The surface covered by this antibody Fv is a stretch of helices and connecting loops on a HEAT repeat domain-containing protein from an unclassified Pseudanabaena. It is rich in acidic side chains, with nonpolar patches among them.

Target sequence: MNYSETLLKLCILGLKGDDPVVQQSAISNLGQLANTPYADSALEIILEVANSKKVTVRVQVASALRNFEDPRVESALVKLRNDSDYRVVAATLEWLT

Starting Fv: VH: QVQLVQSGAEVKKPGSSVKVSCKASGGTFGNPYVSWVRQAPGQGLEWMGWIDTRVGYTNYAQKFQGRVIITADESSNTAYMELNSLKSEDTAVYYCAKGGPYTTSSGRIRYDNYFEIWGQGTMVTVSS VL: DIVLTQTPLSLPVSLGDQASISCRSSQSLLNSNGDTYLHWYLQKPGQSPKLLIYKASNRASGVPDRFSGSGSGTDFTLKISRVEAEDLGVYFCSQAGESRRTTFGAGTKLELK

Co-folded model of the target and the binder:
């Protein structure tokens, strides 16, 4: 088991919990996998939590998405740009491209 | 070319469980996403869920949430679907299916969402 | 959840006829990069489903050119220019979009009159 696979499994475990700090850290670490063979799997998990009730999680999702080159990123960013919480919307504006 | 080979037909009583296997063979081709789809006699296709076989991450259709368990053994290149609390309505052919990988222009590997490769199907009959 | 509505559910034909099958999606299947996540499968009696058309209009490997897919947004069509006996069976449209959560249409049975 290599480093990227181990990190992905740890992120999955962290997201199963209810601690928003652990969840934010997991999403940030999933974003670090964007340039690995595990990028598609990491993005799948990020997109699964994009609808979280926790604003802090949705903010972290918006931030992590910028690391990925995938057609699903733009679709997810469109939804997040229309988020009811200004902090989520602000996070998407860092994309500027 | 990768082939998906499933375990044999099963006859089960109501209230029991079934576990169907799906083994990938014939190459090193590795889309890690394996989906399970079922079809009751004379009925349409019904997606049950998928697993990322490298890491064990799963996604289930709402209808099966709580009754289906999809697992994988990466070392044997085999996925499993277990369906619990069987009812007569669960009588169906169960398929595993997967798409292929593709490489983006920047060299990244992505995986198709349509099913290019299907297992032969496993008939599960639930009767008294 | 994305619902796919196929019409007709049964399509009786004579060999050599042109056949046309419709699939309507409850939501647009077009993403921002121009890909459309609508696919078609054929299931012949006693067989597993087989991919015919992917991403609305692309024929899978080995699929004859008498099969064509078209449409965009929410309305899609599969056409068979000249039906042959080997084309008989049930046709399913399918989507899996960005979420990888697949749904299928109810199927269209192509059968002899």

All structures and binding outcomes here are computed predictions, not laboratory measurements. Numbering is sequential along each chain. Antibody residues are marked heavy-chain or light-chain, and unmarked residues belong to the target. Each mutant is built on and compared with the template, the best design so far.

Q: Heavy-chain R54 lies against Y38 and hydrogen-bonds to S41, while heavy-chain R108 bonds to N35 and the A34 backbone and forms a salt bridge with E69. What do heavy-chain R54I and R108Y do together?

A: The mutant scores below the template and has no reliable predicted pose. Losing two positive hydrogen-bond donors probably hurts on this acidic surface, though their effects cannot be separated.

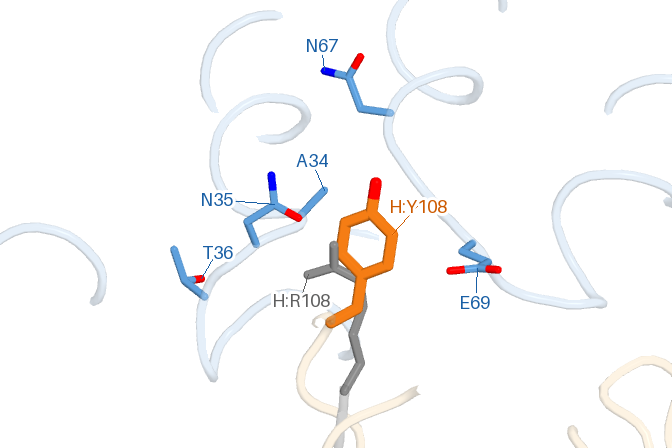
Heavy-chain R108Y near A34, N35 and E69, with the old side chain gray, the new one orange and target residues blue. Here and below, any dashes link polar atoms that lie close in one sampled model; the description keeps to bonds found in a majority of the models.

Q: Heavy-chain Y33 hydrogen-bonds to D40, and light-chain N31 has no consistent partner. What follows from heavy-chain Y33Q with light-chain N31Q?

A: Binding is less likely, by the model, and the placement becomes uncertain. Glutamine can donate a hydrogen bond, but may position it less well than a rigid ring does. Either mutation could be responsible.

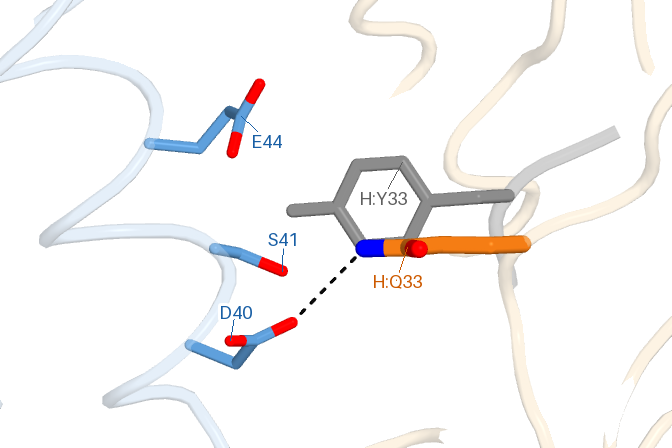
Heavy-chain Y33Q near D40, S41 and E44.

Q: What if that same partner of D40 is changed alone, by heavy-chain Y33S?

A: This is expected to reduce affinity, and no dependable complex emerges. Serine keeps a hydroxyl but is probably too short to bring it to D40.

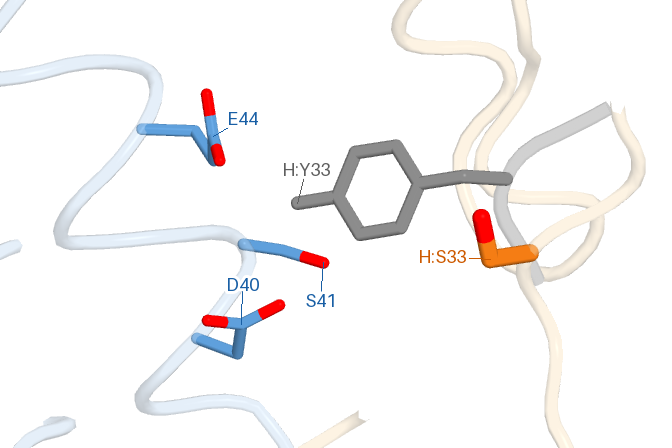
Heavy-chain Y33S beside D40, S41 and E44.

Q: Light-chain N31 makes no lasting target contact. How does light-chain N31L fare?

A: It scores above the template and replaces it. The leucine rests on P71, whose nonpolar ring plausibly suits it better than an amide. Elsewhere, light-chain E98 gains a salt bridge with K79 and a hydrogen bond from its backbone to R72, and heavy-chain Y33 takes over from heavy-chain W50 against E44.

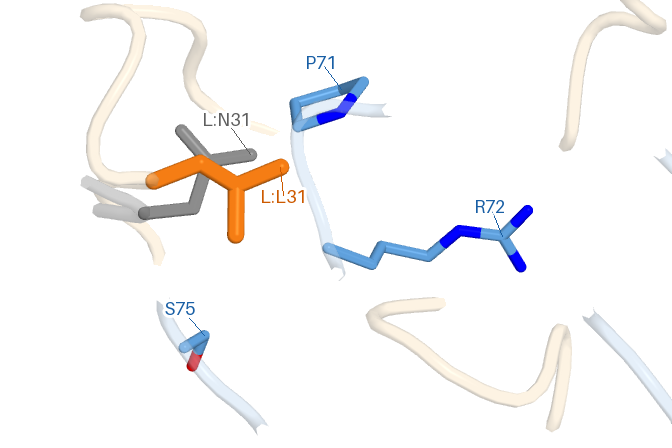
Light-chain N31L with P71, R72 and S75.

Q: Heavy-chain Y33 now touches E44 as well as bonding to D40. What does heavy-chain Y33T do?

A: The mutant is far less likely to bind, by the model, which cannot place it reliably. As with serine, a small hydroxyl side chain seems unable to replace the ring's reach and packing.

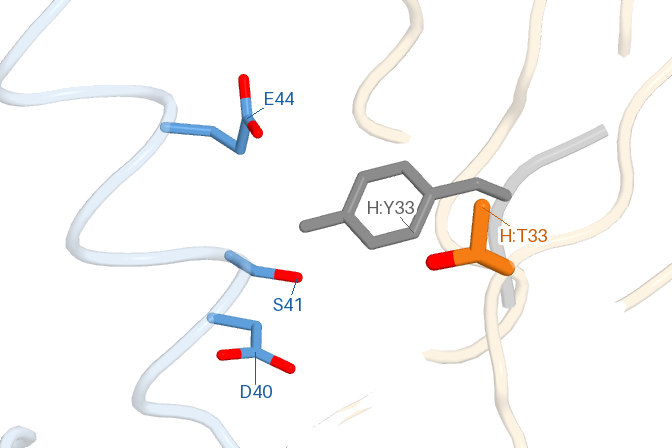
Heavy-chain Y33T with D40, S41 and E44.

Q: Heavy-chain R110 hydrogen-bonds to the E69 backbone and forms a salt bridge with D70. What is the effect of heavy-chain R110L?

A: Reduced affinity is expected. Leucine only grazes D70, although heavy-chain W50 returns to E44. The likely cost is the loss of both polar links, which a hydrocarbon cannot make.

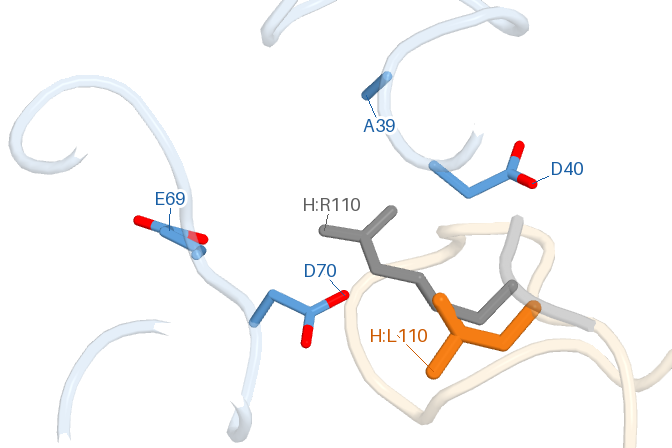
Heavy-chain R110L among A39, D40, E69 and D70.

Q: Light-chain L31 and N33 both lie against P71. What happens with light-chain L31Y and N33M?

A: The mutant scores about level with the template and is not kept. The methionine stays on P71, the tyrosine finds no regular partner, and heavy-chain R108 loses its packing against E69. Methionine may make up for the missing leucine.

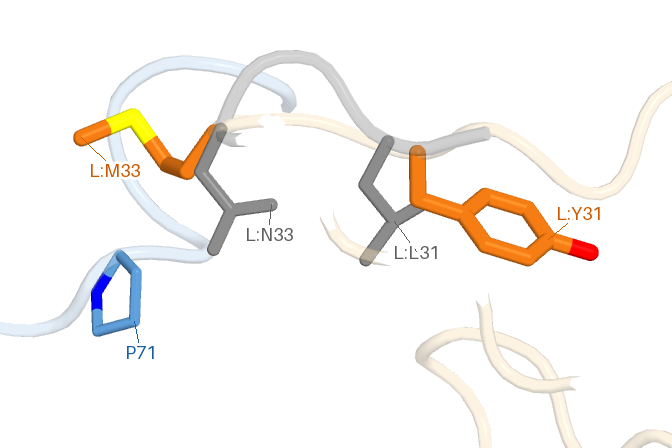
Light-chain L31Y and N33M at P71, with the old binder laid onto the new pose.

Q: Heavy-chain Y57 covers I12 and I45, and heavy-chain Y111 rests on D40. How do heavy-chain Y57F and Y111E fare?

A: They score far below the template, with no trustworthy pose. A glutamate beside D40 probably brings charge repulsion, but the hydroxyl removed at heavy-chain position 57 could also matter.

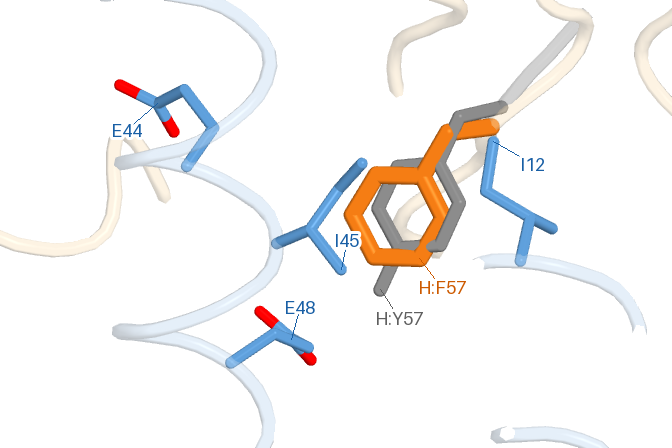
Heavy-chain Y57F near I12, I45 and E48.

Q: Light-chain Y37 just brushes P71. What comes of light-chain Y37L?

A: Predicted affinity is essentially unchanged, and the template stays. Leucine makes no consistent contact, while heavy-chain W50 settles against E44 and heavy-chain R110 against D70. The tyrosine's glancing contact appears to contribute little.

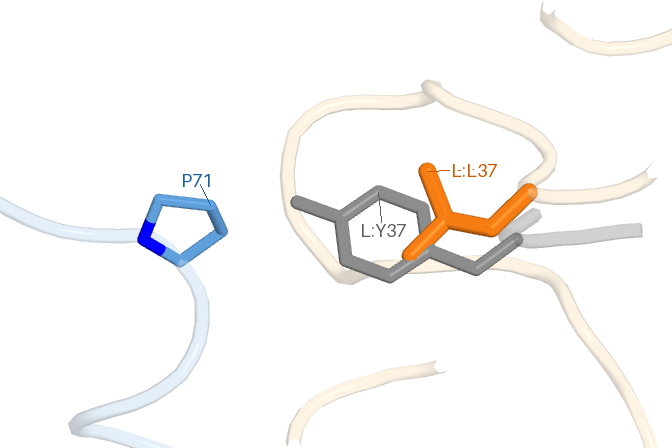
Light-chain Y37L and P71.

Q: Heavy-chain R54 lies on Y38 and bonds to S41 and the P37 backbone, while heavy-chain Y57 covers I12 and I45. What do heavy-chain R54Y and Y57D do?

A: The pair is expected to reduce affinity greatly, and the binding geometry is unresolved. Aspartate would put a charge against two isoleucines, and tyrosine may not reproduce the arginine's hydrogen bonds.

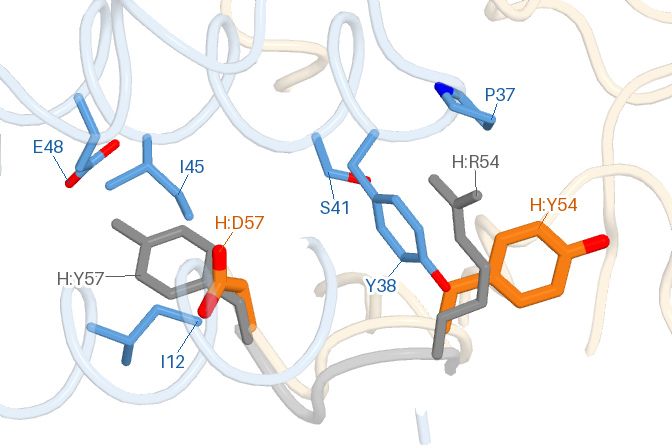
Heavy-chain R54Y and Y57D, laid onto the earlier pose, near I12, Y38, S41 and I45.

Q: Light-chain E98 contacts R72, hydrogen-bonds to S75 and forms a salt bridge with K79. What does the charge reversal light-chain E98K do?

A: By the model, this mutant is less likely to bind. No firm pose is available, but repulsion from R72 and K79 is a reasonable explanation: this part of the acidic target is locally positive.

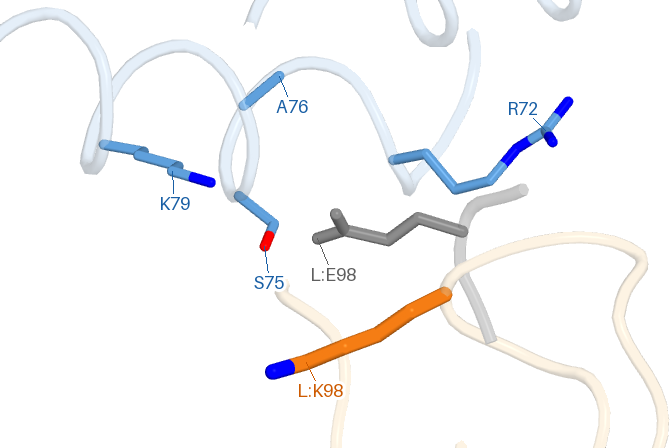
Light-chain E98K near R72, S75 and K79.

Q: Heavy-chain V55 sits against L8, K9 and I12, next to heavy-chain Y57 on I12 and I45. What about heavy-chain V55G with Y57I?

A: The mutant scores far below the template and cannot be placed with confidence. Glycine removes a side chain and isoleucine lacks the ring's broad face, so together they probably leave the nonpolar patch poorly covered.

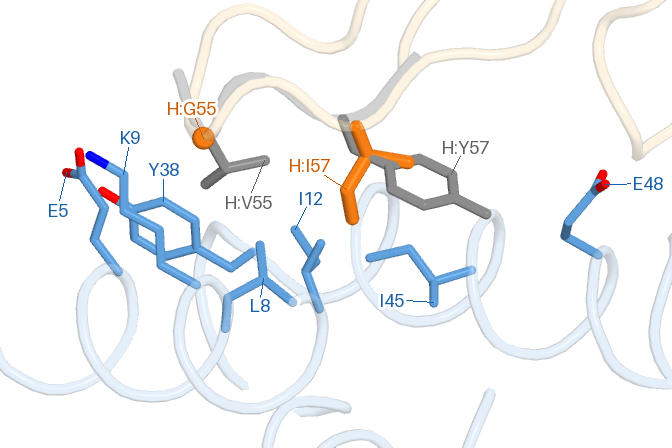
Heavy-chain V55G and Y57I, laid onto the earlier pose, near L8, K9, I12 and I45.

Q: Heavy-chain D52 hydrogen-bonds to S41, and light-chain L31 rests on P71. What results from heavy-chain D52Y with light-chain L31I?

A: Binding becomes much less likely, by the model, and no convincing arrangement is found. A bulky ring may crowd S41, though the differently branched isoleucine could share the blame.

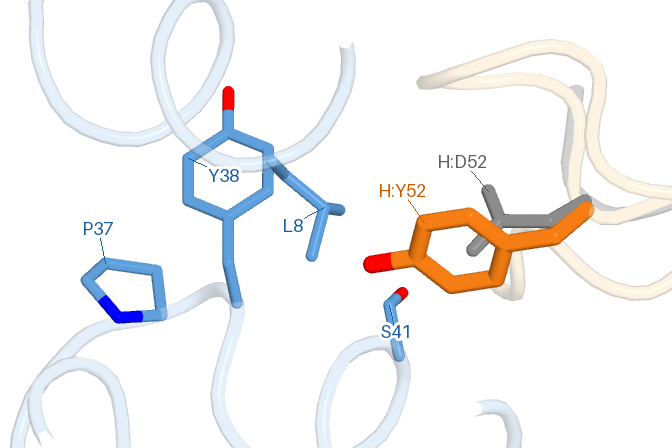
Heavy-chain D52Y, laid onto the earlier pose, near P37, Y38 and S41.

Q: Heavy-chain D52 and S106 hydrogen-bond to the target's S41 and E69, respectively. How do heavy-chain D52Q and S106K fare?

A: They score below the template. Glutamine lies against S41 and bonds to its backbone, lysine forms a salt bridge with E69, and contacts are added at D40 and E44. However, heavy-chain R54 loses its bond to S41, and heavy-chain R108 its packing on E69. Disturbing these neighbours may outweigh the gains, but the contacts alone do not settle it.

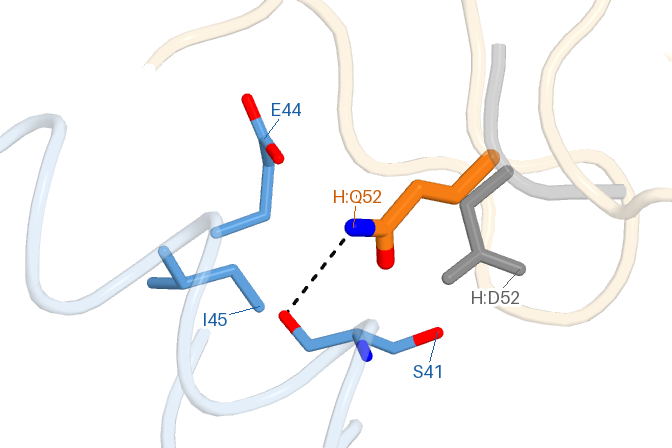
Heavy-chain D52Q with S41, E44 and I45.

Q: Heavy-chain R110 holds D70 and the E69 backbone, while light-chain E98 meets R72, S75 and K79. What do heavy-chain R110K and light-chain E98Q do?

A: Together they are expected to enhance affinity, and both enter the template. Lysine keeps both polar links and adds packing against D70. Glutamine gives up the K79 salt bridge and only skims L47, R72, S75 and A76, while light-chain S32 gains a bond to the P71 backbone. A closer fit around D70 and P71 may explain the gain, which cannot be assigned to either mutation.

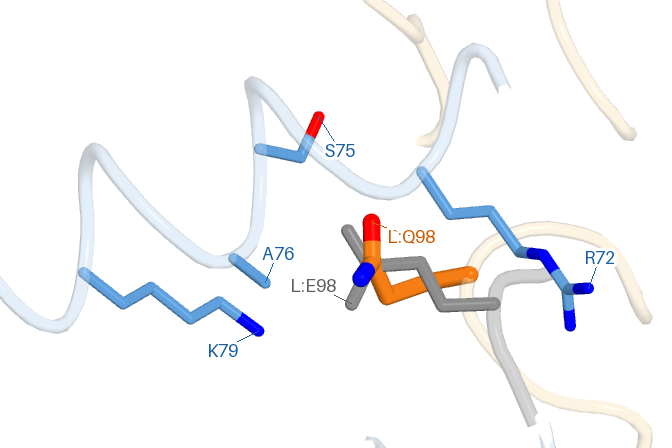
Light-chain E98Q near R72, S75, A76 and K79.

Q: Light-chain S32 bonds to the P71 backbone and touches E74. What is the effect of light-chain S32R?

A: The mutant is less likely to bind, by the model. Arginine still touches E74 but forms no salt bridge, and the backbone bond is lost. The short serine probably fits this spacing better.

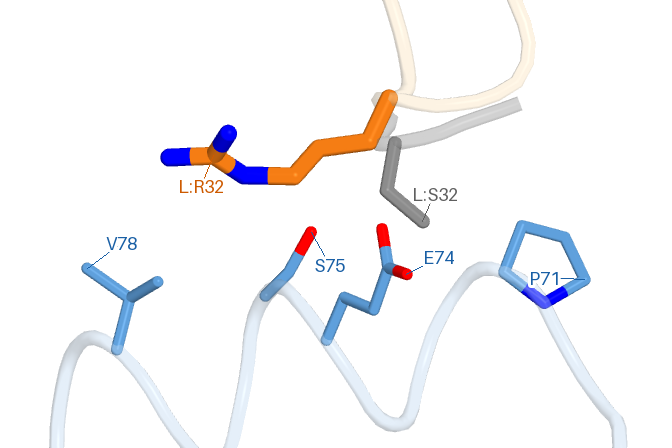
Light-chain S32R near P71, E74 and S75.

Q: With heavy-chain Y57 on I12 and I45, and light-chain S32 at P71 and E74, what follows from heavy-chain Y57K plus light-chain S32L?

A: A large reduction in affinity is expected, and the pose is uncertain. Lysine is probably a poor cover for the isoleucines, and leucine has no hydroxyl to offer the P71 backbone.

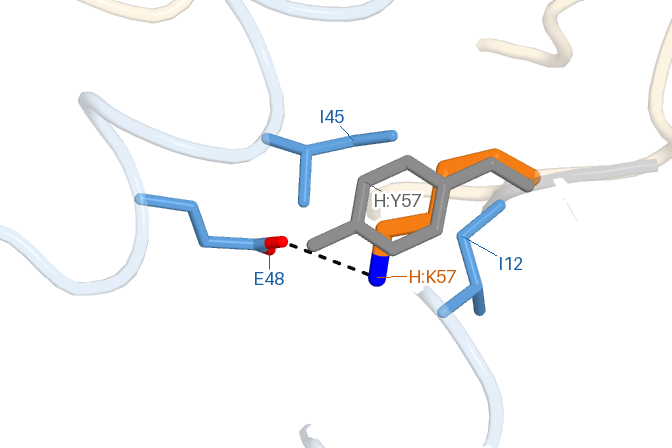
Heavy-chain Y57K beside I12, I45 and E48.

Q: Heavy-chain K110 bonds to the E69 backbone and pairs with D70, while light-chain G97 grazes R72. How do heavy-chain K110Y and light-chain G97L fare?

A: The mutant scores far above the template and succeeds it. Tyrosine keeps the backbone bond and spreads across A39, D40, E69 and D70, whereas leucine has no stable contact. Heavy-chain Y102 gains a bond to D70, heavy-chain T104 one to E69, and heavy-chain Y33 adds packing on D40. Heavy-chain R108 loses its A34 bond and E69 salt bridge, and light-chain S32 its P71 bond. The ring's broad contact is a plausible cause, but the leucine is untested alone and could help by shaping its loop.

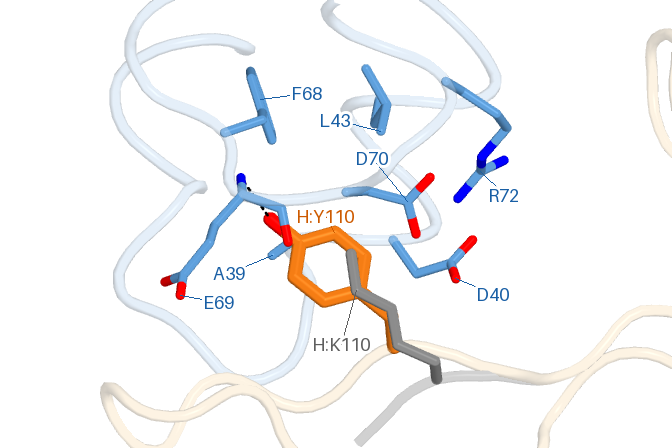
Heavy-chain K110Y among A39, D40, E69 and D70.

This last mutant is the best design overall. It carries heavy-chain R110Y (by way of lysine) and light-chain N31L, G97L and E98Q, and it scores far above the starting Fv, with a confidently predicted interface.

Final Fv: VH: QVQLVQSGAEVKKPGSSVKVSCKASGGTFGNPYVSWVRQAPGQGLEWMGWIDTRVGYTNYAQKFQGRVIITADESSNTAYMELNSLKSEDTAVYYCAKGGPYTTSSGRIYYDNYFEIWGQGTMVTVSS VL: DIVLTQTPLSLPVSLGDQASISCRSSQSLLLSNGDTYLHWYLQKPGQSPKLLIYKASNRASGVPDRFSGSGSGTDFTLKISRVEAEDLGVYFCSQALQSRRTTFGAGTKLELK

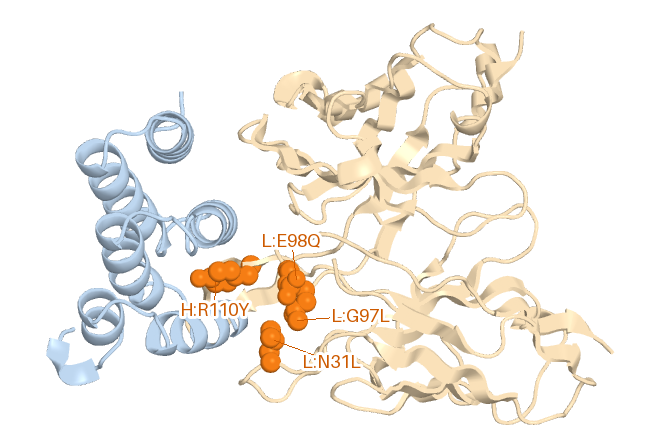
The whole final complex, with the target pale blue, the binder pale orange and side chains that differ from the start as orange spheres.

The predictions favor a binder that meets the target's acidic centre with aromatic rings and hydrogen-bond donors. Heavy-chain Y33, Y110 and Y111 surround D40, while the hydroxyl-bearing heavy-chain Y102, T104, S105 and S106 engage E69 and D70. At heavy-chain position 110, the favored designs all bond to the E69 backbone, and positive charge appears optional. Around S41, the predictions favor keeping heavy-chain D52 and R54. Over L8, I12 and I45, they favor heavy-chain V55 and Y57, although these four positions are changed only in double mutants. Near P71, a nonpolar side chain such as light-chain L31 suits the target, with a small serine next to it.

The changes to avoid, by the model, are shrinking heavy-chain Y33, putting leucine at heavy-chain position 110, and placing long positive side chains at light-chain positions 32 or 98. The double mutants also argue, less directly, against charge at heavy-chain position 57, bulk at heavy-chain position 52 and an acid facing D40.